Designing a nanobody against GrlR

How does a binder grip a surface where opposite charges and greasy side chains lie side by side? This site on GrlR, a negative regulator from Enterobacterales, mixes arginines, glutamates and aliphatic residues along its strands, with a tryptophan in a neighbouring loop. A binder has to cover nonpolar surface while compensating any polar groups it takes away from water.

Target sequence: MKDGIYKMVFENNGQRNGQCDGVISIRKNHLNGGDNVFFYRGIINSEGVSLRVARINPGDTTVMNGIDNVELVLKLNESSFGANFEGHVWSRPDLTVRGSLTFLSDLL

Starting nanobody (VHH): QLQLVESGGGLVQAGGSLRLSCTASGSTYRMGWFRQGPGKEREFVAYISYVDGSTYYADSVKGRFTISRDNAKNTLYLQMNSLKSEDTAVYYCAATRGLLSTDFVWGKGTRVTVSS

Co-folded model of the target and the binder:
Amino acid sequence: MKDGIYKMVFENNGQRNGQCDGVISIRKNHLNGGDNVFFYRGIINSEGVSLRVARINPGDTTVMNGIDNVELVLKLNESSFGANFEGHVWSRPDLTVRGSLTFLSDLL
Amino acid sequence: QLQLVESGGGLVQAGGSLRLSCTASGSTYRMGWFRQGPGKEREFVAYISYVDGSTYYADSVKGRFTISRDNAKNTLYLQMNSLKSEDTAVYYCAATRGLLSTDFVWGKGTRVTVSS
């Protein structure tokens, strides 16, 4: 993936609602970012992405049923302006995830 | 070939402590501890994230066990405090060889016996 600032959009698995929008930076295959509920940290290699998702406020777990601090494994399909991704919670393959990364800007 | 070698098991009285070690012979990604008690299936104990070193624990060991990793020594640790008879098991080190892999390579195990 090209270094830059990206809009990350992903959808809940098994739920009809719940699209989460966040902002991430990618620098030298390290992903960092967040949304209003979670922050993200990830590593990218030729296989894909391993992404750590954790709550900003660790005391409140009412927003997502049973998913508070998880690691996702994602495959990327790269494009001119970003990527699409799909994968799952590493320990729970039934909890699937889909989404996209859209390039917004170069890093400083 | 990746090999995992556990050590530090033994006999300990209830309420006591042990520290397990696991040394890997090559590159690893995710690492964790599992255990198999008498007549039971192998169960998850603790895991440490490759991405950021975040730790995860089975409910039965939270607050008593601490997983840690020394990347310079390629060694995973499990500090076990306030041991109970229910913790009696063979403890296995496990690691993945790929970023997305869910397939573990397993160590031979180290036996922990907690006596009352």

All structures and outcomes here are computed predictions, untested by experiment. Numbering runs sequentially along each chain and follows no antibody scheme. Residues belong to the nanobody unless marked as the target's, and CDR1 to CDR3 are its binding loops. Each candidate is made from, and compared with, the working design, which is the best so far.

1. Problem: What do V51L and D52E do together in CDR2? Solution: They are expected to reduce affinity greatly and are dropped. V51 rests against target R41, G42, S50 and R52, while D52 forms salt bridges with both arginines. The candidate cannot be placed reliably on the target. Both mutations keep their chemistry but add a carbon, which suggests a problem of fit.

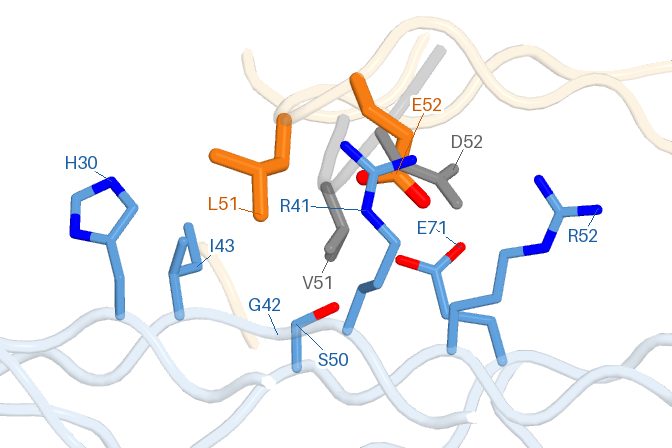
V51L and D52E near target R41, G42, S50 and R52, with old side chains in gray, new ones in orange and target residues in blue. In every panel, a dashed line is a polar contact in that particular model; the text follows the consensus of the predictions, so the two can differ.

2. Problem: How does V51N fare with L99R in CDR3? Solution: A large loss of affinity is predicted, so neither is kept. L99 lies against target I43, N45, V49 and S50, and its backbone hydrogen-bonds to target E47. No dependable binding mode emerges afterwards. Making two nonpolar contacts polar probably costs packing, though the blame cannot be divided.

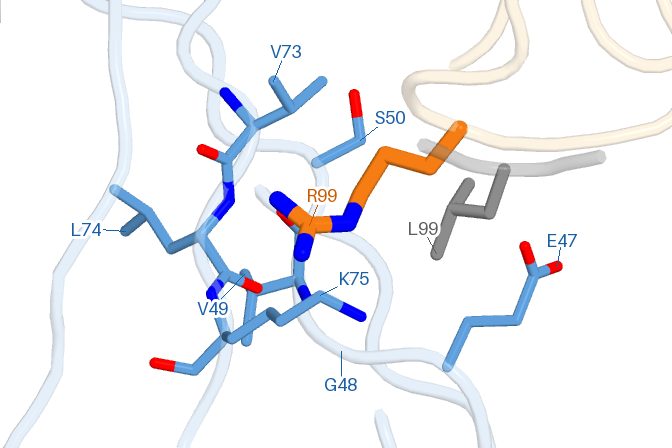
L99R, laid onto the earlier design's pose, near target E47, V49, S50 and V73.

3. Problem: What follows from Y47H, at the start of CDR2? Solution: Predicted affinity falls sharply, and tyrosine stays. Y47 hydrogen-bonds to target E71 and leans on target W90. With histidine the pose is uncertain, perhaps because the shorter side chain cannot do both jobs.

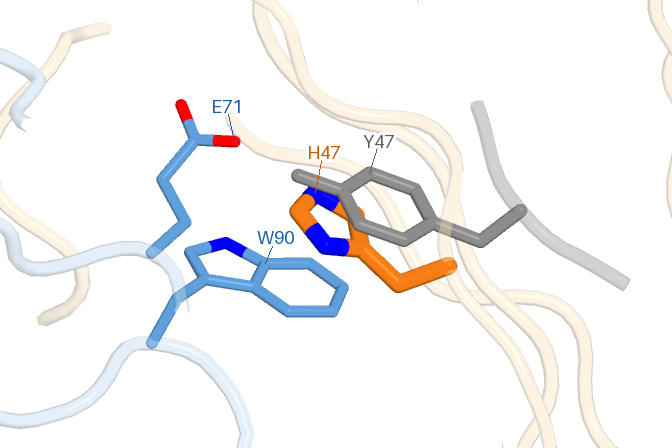
Y47H beside target E71 and W90.

4. Problem: What does V51M do alone? Solution: It is expected to reduce affinity greatly and is discarded. Valine's fit against target R41, G42, S50 and R52 gives way to an ill-defined complex. This spot seems to suit a compact, branched side chain better than a long, flexible one.

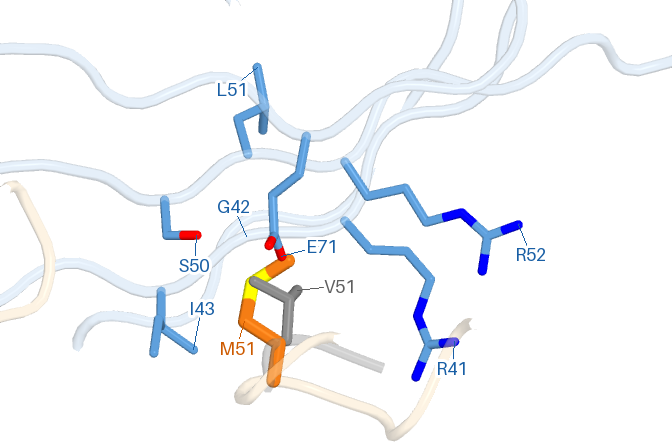
V51M among target R41, G42, S50 and R52.

5. Problem: How does S54D in CDR2 affect binding? Solution: Modelled affinity drops steeply, so serine remains. S54 touches and hydrogen-bonds to target R52. Aspartate could in principle pair with that arginine, yet no trustworthy pose results. A second carboxylate so near D52 may be unfavorable.

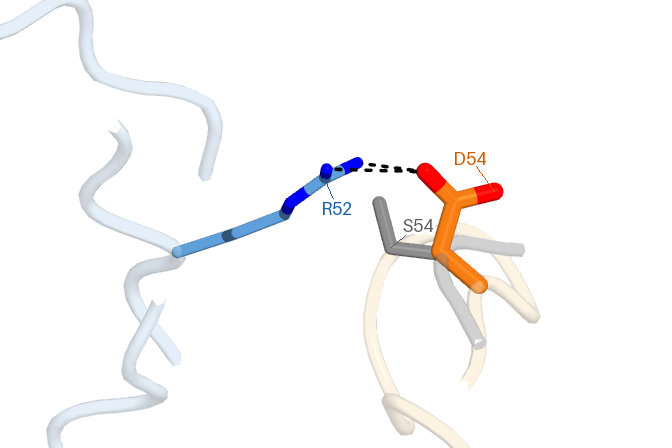
S54D beside target R52.

6. Problem: What happens with D52E by itself? Solution: Much weaker binding is expected, and the working design stands. The salt bridges from D52 to target R41 and R52 cannot be confirmed for glutamate, since the candidate's position is unresolved. The charge is unchanged, so carboxylate placement probably matters.

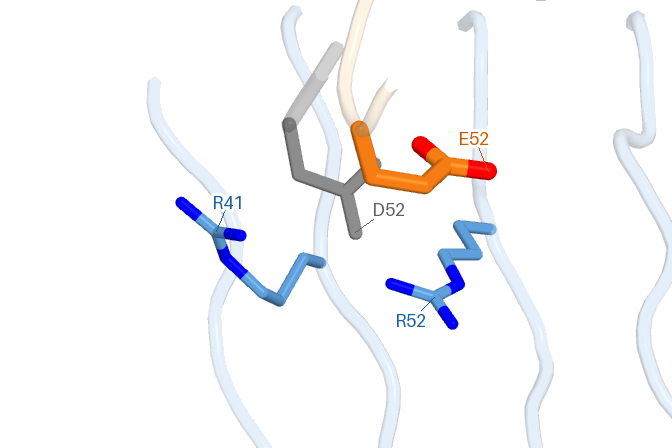
D52E with target R41 and R52.

7. Problem: What is the effect of S101Y in CDR3? Solution: It is predicted to reduce affinity severely and is set aside. S101 hydrogen-bonds through its backbone to target W90, whereas the candidate has no reliable placement. Tyrosine has the same backbone groups, so that contact does not explain the loss, although a bulky ring might reshape the loop.

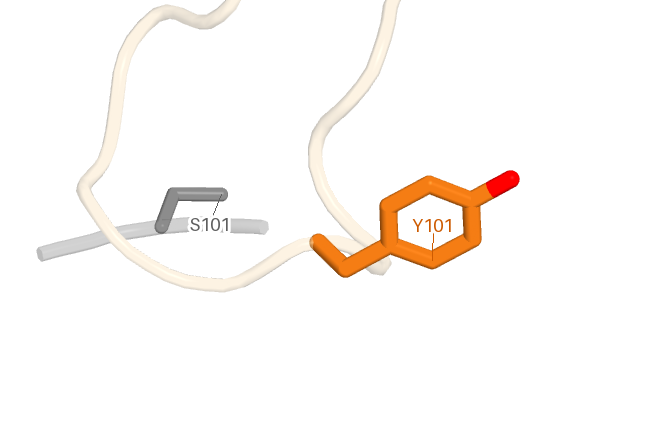
S101Y laid onto the earlier design's pose, with no target residue close enough to draw.

8. Problem: How do V51S and L99N perform together? Solution: The pair is expected to reduce affinity and is not kept. Valine's packing around target G42 and leucine's against target I43 and V49 are replaced by an uncertain interface. As in candidate 2, polar groups appear to be poor substitutes at one or both positions.

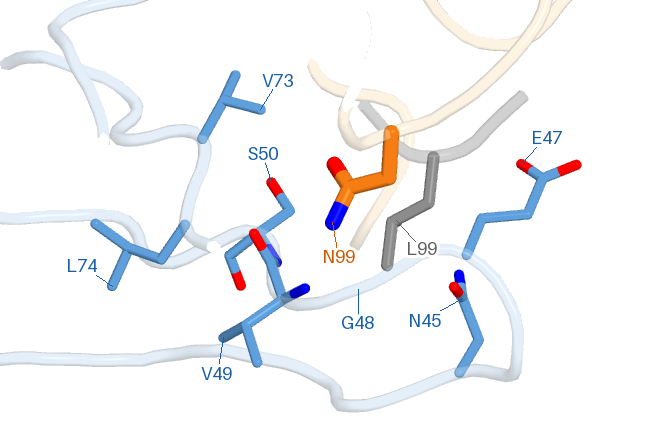
L99N near target N45, E47, V49 and S50.

9. Problem: What comes of R97G and G98R, which move an arginine one step along CDR3? Solution: Predicted affinity declines, and the original order stays. Position 97 makes no lasting target contact either way. G98 grazes target E47, and R98 packs against it. That added contact does not explain the decline; moving the glycine may alter the loop's preferred shape.

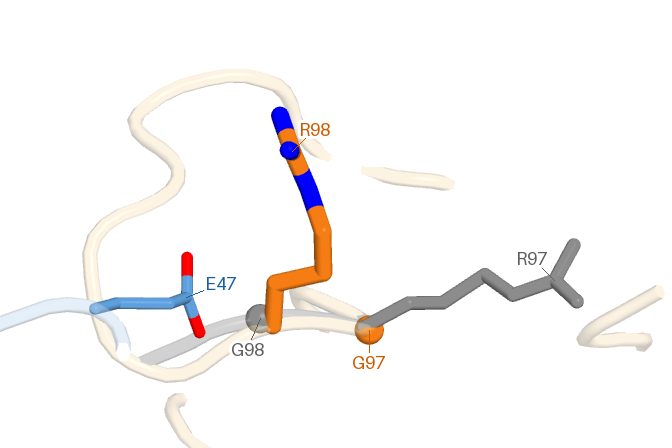
R97G and G98R with target E47.

10. Problem: What if G98R comes with L99E? Solution: A large reduction in affinity is expected, and both are dropped. The light touch of G98 on target E47 and the packing of L99 give way to no convincing pose. Every polar replacement tried at 99 accompanies a loss, consistent with a preference for leucine, but none is tested alone.

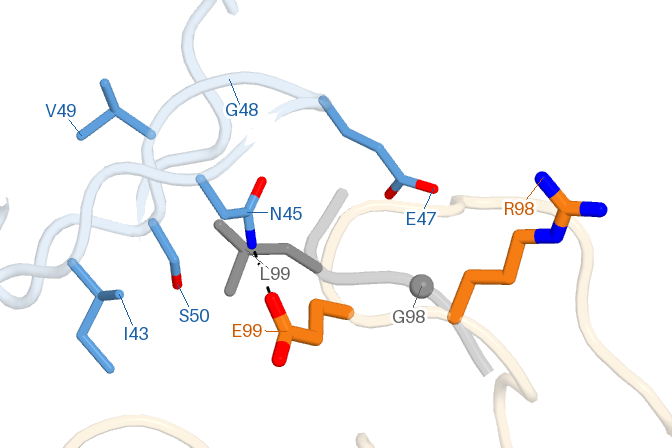
G98R and L99E near target I43, N45, E47 and V49.

11. Problem: What does L100E do in CDR3? Solution: It is expected to enhance affinity greatly and enters the working design. L100 contacts target E47, G48, V49 and V73, while E100 touches only target E47, bringing like charges close. That looks unfavorable, so the benefit may come from a wider rearrangement. R30 gains a hydrogen bond to the backbone of target V49, and framework residues F34 and F44 meet target P93 and S91, respectively. In exchange, R30 loses its salt bridge with target E71, S54 its packing on target R52, and L99 its backbone bond to target E47.

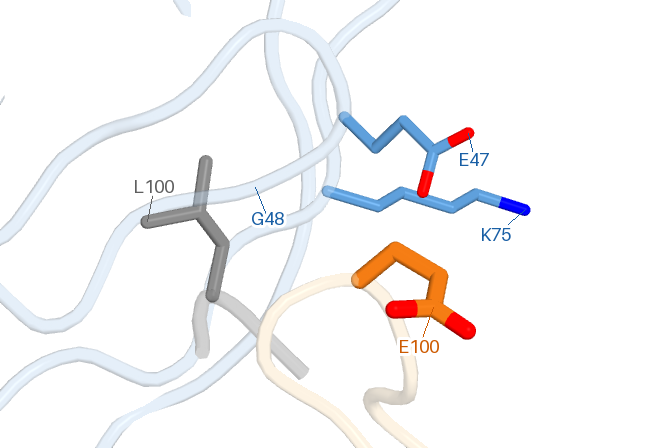
L100E, with the old binder laid onto the new pose, near target E47, G48 and K75.

12. Problem: How does R30Q in CDR1 fare? Solution: Lower affinity is predicted, so arginine stays. Both side chains hydrogen-bond to target S50 and contact target V73 and W90, but glutamine bonds to the target backbone at L72 instead of V49. T96 and T102 gain packing, while Y56 and L99 lose contact with target R52 and N45, respectively. Arginine's reach or charge may support the better arrangement.

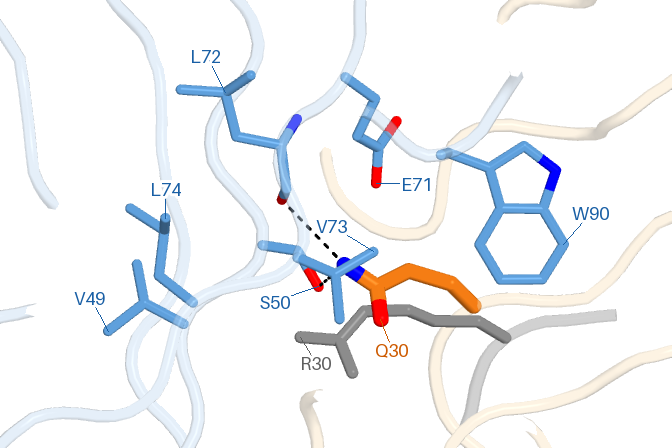
R30Q among target V49, S50, L72, V73 and W90.

13. Problem: What follows from M31G, one position along? Solution: This mutation is expected to enhance affinity and is carried forward. Methionine and glycine both merely brush target W90, and R30 stops packing against that ring. The contacts do not account for the gain, though added backbone freedom is one possibility.

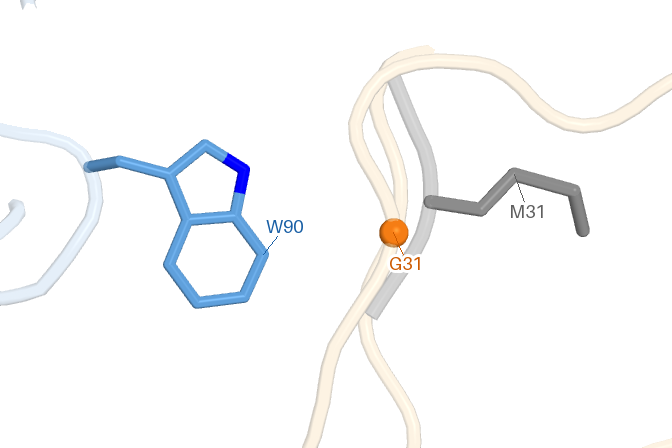
M31G beside target W90.

14. Problem: What is the effect of T102N in CDR3? Solution: Computed affinity falls, and threonine is retained. T102 now lies against target V73, L74, K75 and G87, with a backbone hydrogen bond to target H88. Asparagine keeps most of this and adds a bond to the backbone of target E86, but loses target L74. Threonine's branched shape may be worth more than the extra bond.

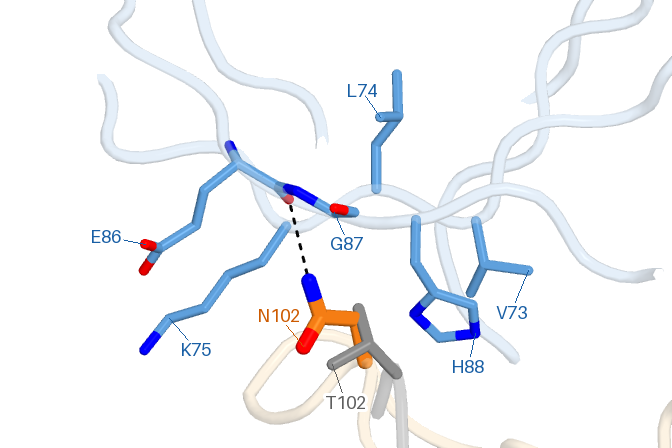
T102N near target V73, L74, E86 and H88.

15. Problem: How do R30I and G32L, in and beside CDR1, perform? Solution: Together they are expected to reduce affinity greatly, and neither is adopted. R30 hydrogen-bonds to target S50, and G32 only skims target W90; the candidate's binding mode is unclear. Isoleucine's side chain cannot make that bond and leucine may crowd its surroundings, so either could contribute.

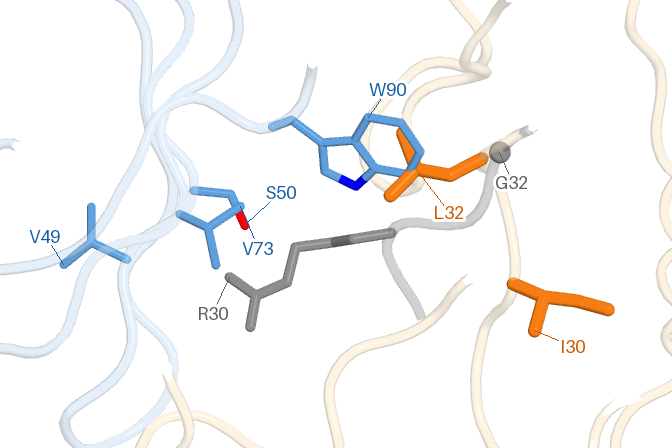
R30I and G32L, laid onto the earlier design's pose, near target V49, S50, V73 and W90.

16. Problem: What happens with T55P in CDR2 and F104Y in CDR3? Solution: Enhanced affinity is predicted, and both are kept. Y104 preserves phenylalanine's packing on target H88, W90 and P93 and adds hydrogen bonds to target H88 and the backbone of target W90. Position 55 has no persistent target contact before or after. R30 gains packing on target V73 and V51 on target E71, while F34 leaves target P93. The new hydroxyl is a plausible cause, but proline may also stiffen CDR2, and neither mutation is isolated.

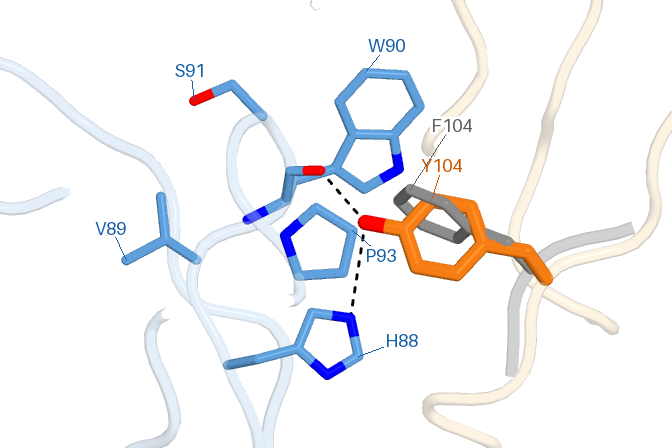
F104Y beside target H88, W90 and P93.

Candidate 16 is the best design overall. It carries M31G, T55P, L100E and F104Y, has a confidently modelled interface, and is expected to bind much more strongly than the starting nanobody.

Final sequence: QLQLVESGGGLVQAGGSLRLSCTASGSTYRGGWFRQGPGKEREFVAYISYVDGSPYYADSVKGRFTISRDNAKNTLYLQMNSLKSEDTAVYYCAATRGLESTDYVWGKGTRVTVSS

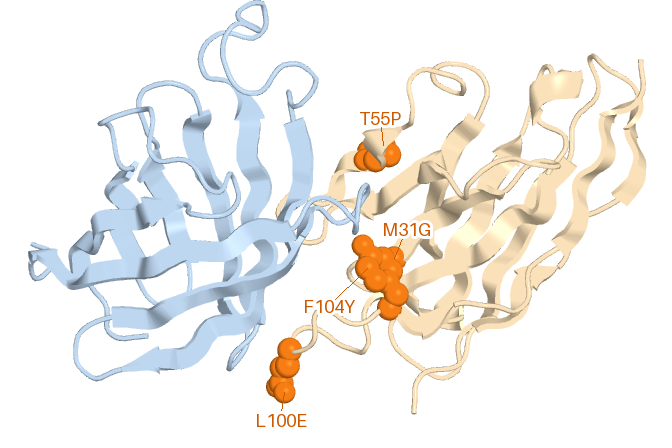
The final complex, with the target in pale blue, the binder in pale orange and the side chains that differ from the start as orange spheres.

What does GrlR want from a binder? Along its strands, the predictions favor compact, nonpolar V51 against target G42 and its neighbours, short, acidic D52 paired with target R41, and the hydroxyls of Y47 and S49 bonded to target E71. They also favor long, hydrogen-bonding R30 at target V49 and S50, and small, branched T102 against target V73 and L74. Around target W90 they favor aromatic rings: F34, F44, Y47 and Y104. Glutamate at 100 and glycine at 31 are preferred too, apparently for indirect reasons.

The predictions argue against longer side chains at 51 or 52, histidine at 47, aspartate at 54, tyrosine at 101 and replacing R30. Polar residues at 51 and 99 also look unfavorable, although that evidence comes only from paired mutations.